User: My target is a YbjN domain-containing protein from Myxococcota: MPMRSEKDVEAYLGRLGRRFDTVDVQGAGTSTTFVLRSDKTQAAVAVRVDAPLVVARVDIGEAKSNEPLKLFRLLLEANAGSLIHTSFGLEGDHIVLSAALELENLDFNEFEAVLDEIDLTLAREVPKLRELTQPS

My starting binder is a nanobody: QLQLVESGGGLVQPGGSLRLSCAASGFDFVYYSMAWVRQPHGKGLEYIAQIDPGSFFIYYSDSVKGRFTISRDNAKNTLYLQMNSLKPEDTAMYYCAKSGGILGRGPAYKGQGTQVTVSS

Where does it sit?

Expert: It lies across the target's strands and reaches a neighboring helix. With each chain numbered sequentially, rather than by an antibody scheme, binder loop CDR1 meets target R48, R57 and H94, CDR2 covers target V35 to R37 and Q42 to A44, and CDR3 runs along target I60 toward the helix bearing V126 and R130. All structures and binding effects here are computed predictions, not laboratory measurements.

User: Call the best design at each step the parent sequence. Would ordering Y31P give me a better binder than I have now?

Expert: Binder Y31 rests against target A46, R48 and R57 and hydrogen-bonds to R48. Proline gives a worse predicted binder, so the parent sequence stays. Of those partners, P31 keeps only A46, probably because it lacks a broad aromatic face to lay against the arginines.

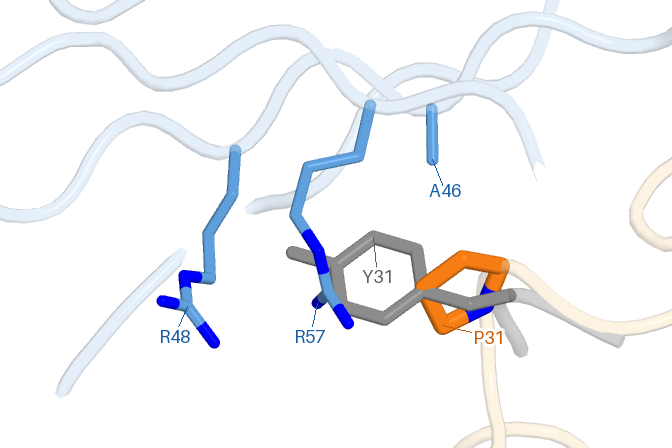
Y31P beside target A46, R48 and R57, with the old side chain gray, the new one orange and target residues blue. In every panel, a dashed line is a polar contact in that particular model; some don't hold up in repeat predictions, and the text doesn't count them.

User: Does the G101Q variant still hold onto the target as well as before?

Expert: Binder G101, in CDR3, only grazes target D59, I60 and G61. The variant is predicted to hold on even better and becomes the parent sequence. Q101 fits against target A43 and A44, hydrogen-bonds to the backbone of A44 and D59, and pairs its own backbone with I60. Glutamine seems to fill unused space, where its amide can satisfy exposed backbone groups.

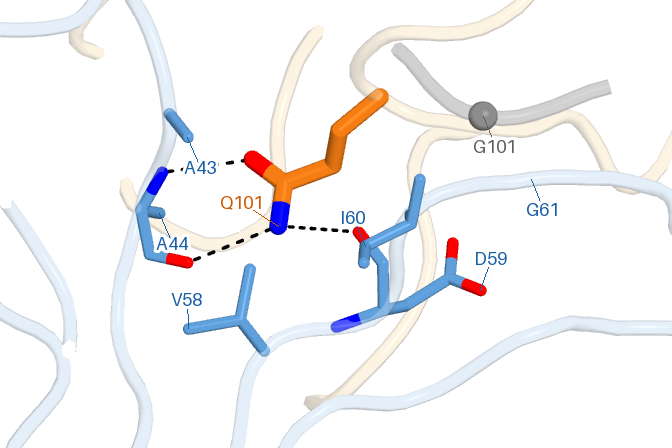
G101Q with target A43, A44 and V58 to G61.

User: Could you check whether F56G gives the target a stronger partner?

Expert: Binder F56, in CDR2, nestles among target R19, V35, L36, R37 and A44. The prediction is a far weaker partner, so F56 stays. The variant has no reliable placement on the target, which suggests that the ring anchors CDR2 by covering nonpolar surface that glycine cannot.

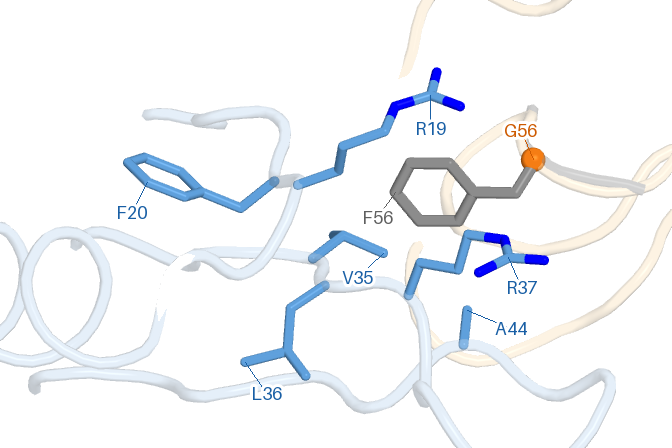
F56G overlaid on the parent pose, near target R19, V35, L36, R37 and A44.

User: Tell me what Y31N, F57Q, L103Y and R105S together do to affinity.

Expert: Binder Y31 contacts target A46, R48 and R57, and binder F57 lies on target R37, Q42 and A43. Binder L103 pairs backbones with target I60 and presses against I60, G61, L129, R130 and T133, while binder R105 just brushes target S136. The set lowers predicted affinity sharply and is dropped. No dependable pose emerges. Trading rings for small amides may cost packing, but no single mutation can be blamed.

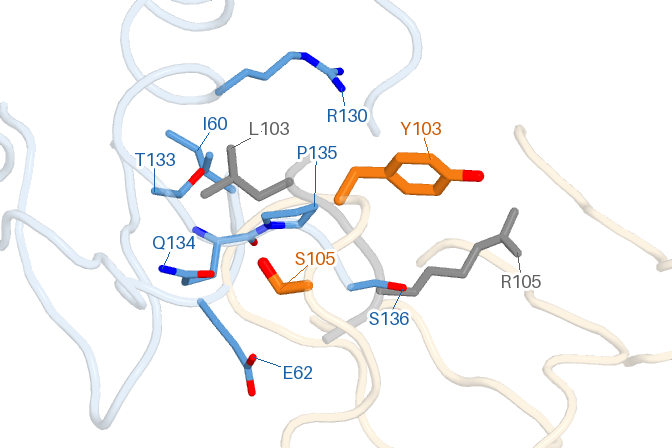
L103Y and R105S overlaid on the parent pose, near target I60, R130, T133 and S136.

User: Explain whether a variant with S33R, F56D, F57Q and G104Y gains or loses affinity.

Expert: Binder F56 and F57 both lean on target R37 and its neighbors, whereas binder S33 and G104 merely skim target D59 and S136, respectively. The variant loses a great deal of predicted affinity and is set aside. Its position on the target is uncertain. Losing the F56 ring could be enough, judging by F56G, though the other mutations may contribute.

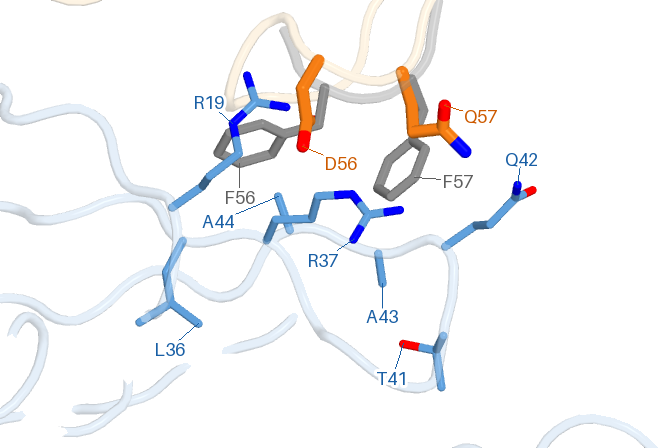
F56D and F57Q overlaid on the parent pose, near target R19, R37 and Q42 to A44.

User: Is the combination of F57L, S99F, G100Y and G104K an improvement?

Expert: Binder F57 covers target R37, Q42 and A43. The rest make glancing contact: binder S99 with target D59 and H94, binder G100 with those plus I60 and G61, and binder G104 with target S136. Predicted binding is far worse, so the parent sequence stands. There is no trustworthy pose to inspect, but so much added bulk may crowd CDR3, and leucine may replace the ring poorly.

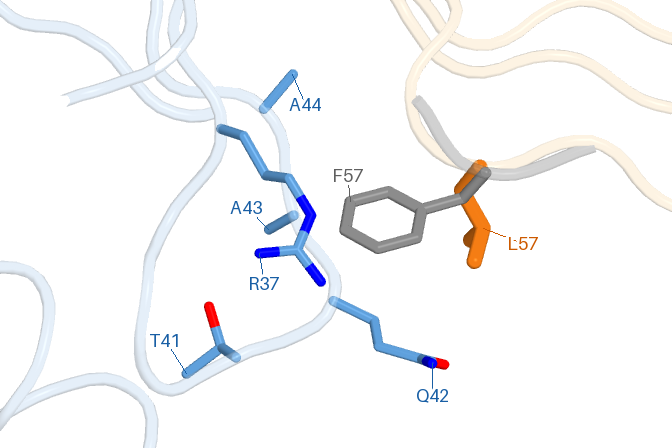
F57L overlaid on the parent pose, near target R37, Q42 and A43.

User: Would ordering K98S give me a better binder?

Expert: Binder K98, at the base of CDR3, lies against target H94. Serine gives a worse predicted binder, so lysine stays. S98 makes no lasting target contact, binder A108 now meets target H94, and binder Q101 bonds to the backbone of target D59 through its backbone instead of its side chain. Serine is probably too short to reach H94, letting the loop shift.

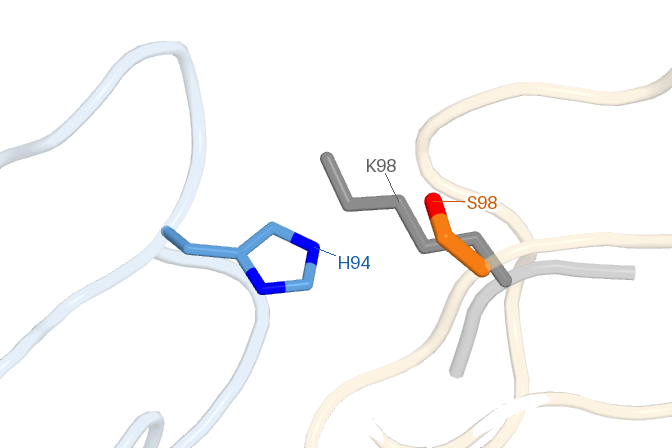
K98S beside target H94.

User: Does the Y32R variant hold on as well as the parent sequence?

Expert: Binder Y32 sits against target D59 and H94 and hydrogen-bonds to E91. The variant is expected to hold on far less well and is discarded. It finds no convincing pose. Although the nearby acids might seem to invite arginine, the site likely depends on tyrosine's rigid ring and the placement of its hydroxyl.

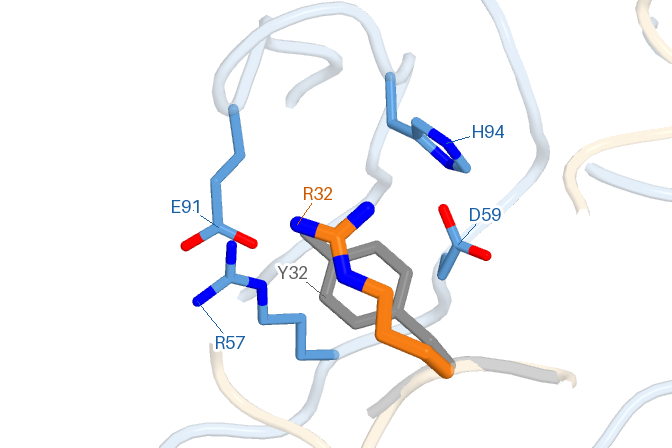
Y32R overlaid on the parent pose, near target R57, D59, E91 and H94.

User: Could you check whether Y31F makes a stronger partner?

Expert: Binder Y31 still touches target A46, R48 and R57, with a hydrogen bond to R48. Phenylalanine makes a stronger predicted partner and joins G101Q in the parent sequence. F31 keeps the packing without the hydrogen bond, binder D28 gains a salt bridge to target R57, and binder V30 reaches target V23. Taken with Y31P, this suggests that the ring matters, and that removing the hydroxyl lets CDR1 settle more favorably.

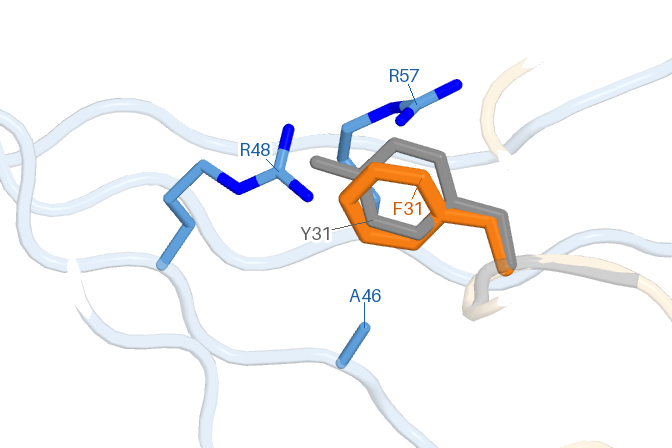
Y31F with target A46, R48 and R57.

User: Tell me what D28L, F56Y, K98G and L103V do to affinity as a group.

Expert: Binder D28 forms salt bridges with target R48 and R57, binder F56 covers the patch around target V35, binder K98 meets target H94, and binder L103 spans target I60 and the helix. The group greatly lowers computed affinity and is not kept. No clear binding mode remains. Lost charge pairing may contribute, as may losing the lysine, given K98S, but this step cannot separate the causes.

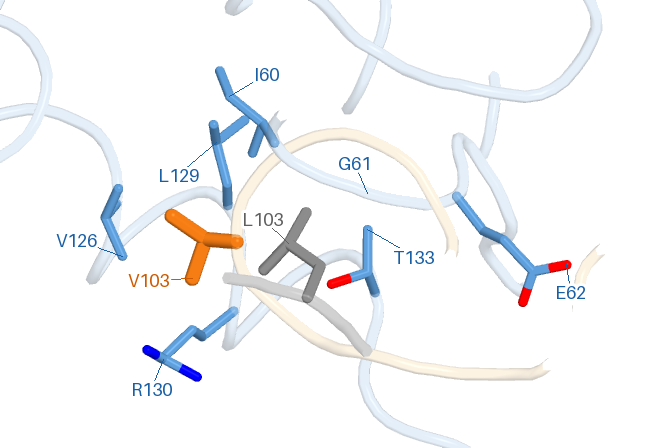
L103V overlaid on the parent pose, near target I60, G61, L129, R130 and T133.

User: Explain whether P53G gains or loses affinity.

Expert: Binder P53, in CDR2, touches target A44. Predicted affinity is about the same, and the parent sequence is unchanged. G53 only brushes target V35. Binder D52 picks up target A44, while binder F56 exchanges A44 for target F20, so the neighbors appear to compensate.

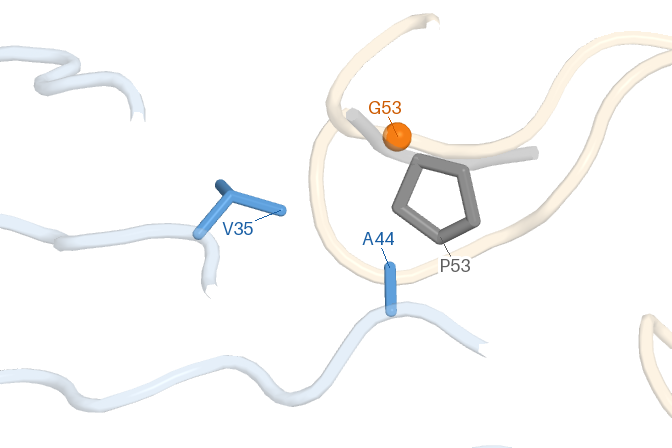
P53G with target V35 and A44.

User: Is a variant with Y32M, F56P, S99Q and G106D an improvement?

Expert: Binder Y32 engages target D59, E91 and H94, and binder F56 engages target R19, V35 to R37 and A44. Binder S99 grazes target D59 and H94, as binder G106 does target E62. The variant is a large predicted setback and is dropped. M32 keeps only target D59, P56 scarcely reaches target D21, and Q99 and D106 remain marginal. Binder D52 gains a salt bridge to target R37, but binder F57 and Q101 lose target A43, and Q101 loses its bond to the D59 backbone. The missing rings are the likeliest cause, consistent with Y32R and F56G.

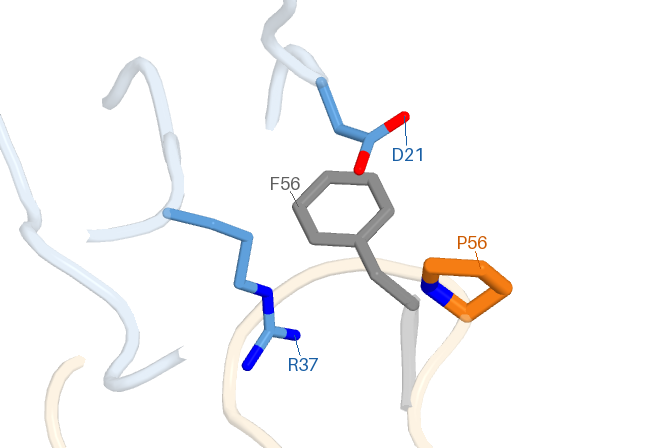
F56P near target D21 and R37, with the parent binder overlaid on the variant's pose.

User: Would ordering S99I get me a better binder?

Expert: Binder S99 has only faint contact with target D59 and H94. Isoleucine gives an equivalent predicted binder, so the parent sequence stays. I99 is just as peripheral, which probably explains why the swap matters little.

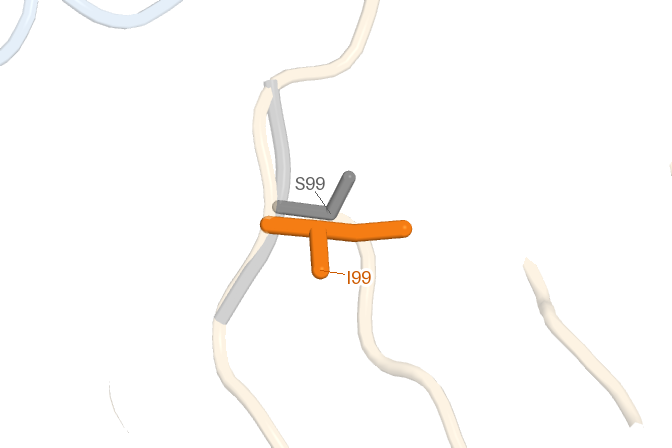
S99I, with no target residue close enough to be drawn.

User: With P53G, S99I, R105G and A108S together, does the binder hold on as well?

Expert: Binder P53 touches target A44, binder S99 skims target D59 and H94, binder R105 has no consistent partner, and binder A108 rests on target E62. The variant is predicted to hold on better and becomes the parent sequence. S108 lies against target H94 and hydrogen-bonds to it. G53 and I99 stay marginal, and G105 just reaches target P135. Binder F56 adds target F20 and binder Q101 adds packing against target D59, while binder V30 leaves target V23. Since P53G and S99I are each neutral alone, the new hydrogen bond is a plausible cause, but R105G or the combination could also be responsible.

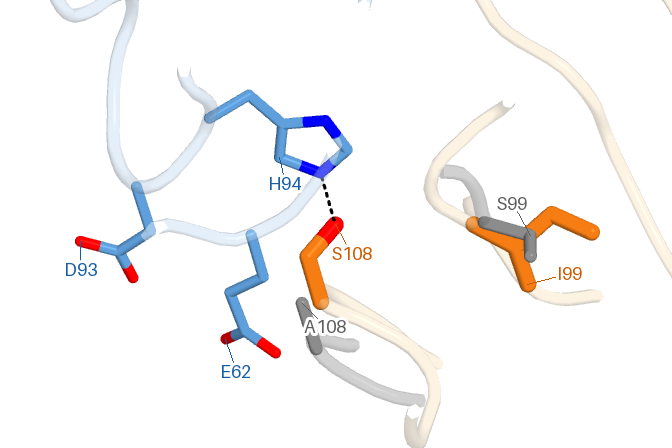
A108S and S99I with target E62, D93 and H94.

User: Could you check whether G100H gives the target a stronger partner?

Expert: Binder G100 lightly touches target D59, I60, G61 and H94. Histidine makes a far weaker predicted partner, so glycine stays. The variant cannot be placed reliably. There may be no room for a ring, or the loop may need a backbone shape that favors glycine.

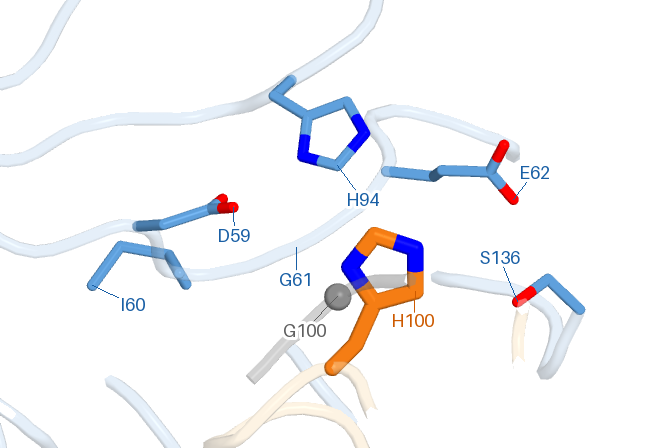
G100H overlaid on the parent pose, near target D59 to E62 and H94.

User: Which design comes out best overall?

Expert: It carries Y31F, P53G, S99I, G101Q, R105G and A108S, has a confidently modelled interface, and is predicted to bind far better than the start: QLQLVESGGGLVQPGGSLRLSCAASGFDFVFYSMAWVRQPHGKGLEYIAQIDGGSFFIYYSDSVKGRFTISRDNAKNTLYLQMNSLKPEDTAMYYCAKIGQILGGGPSYKGQGTQVTVSS

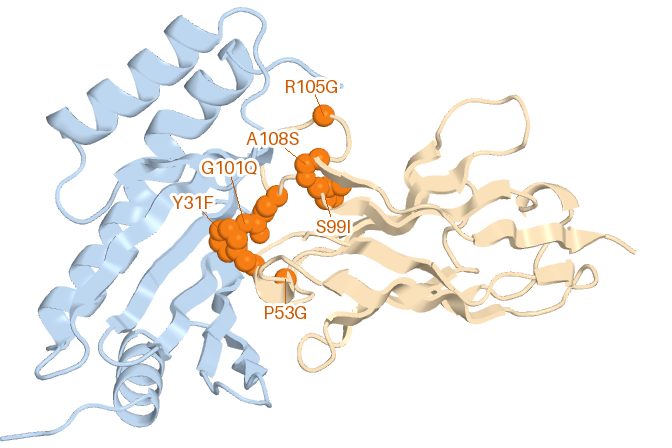
The final complex, with the target pale blue, the binder pale orange and side chains that differ from the start as orange spheres.

User: What does this target want from a binder?

Expert: The predictions favor aromatic rings over its strands: binder F31, which in the final model lies on target R57, V58, D59 and V96; binder Y32 at target D59, E91 and H94; and binder F56 at target F20 and V35 to R37. In CDR3, they favor glutamine at 101 to bond with the target backbone, lysine's reach at 98 to meet target H94, and possibly a small hydroxyl at 108.

The best model also keeps acidic binder D28 against target R48 and R57, binder F57 on target R37, Q42 and A43, and hydrophobic binder I102 and L103 between target I60 and the helix, although no single mutation tests these.

Binder positions 53 and 99 tolerate some change. The predictions argue against removing the rings at 31, 32 or 56, shortening 98, adding bulk at 100, or replacing several well-packed residues at once.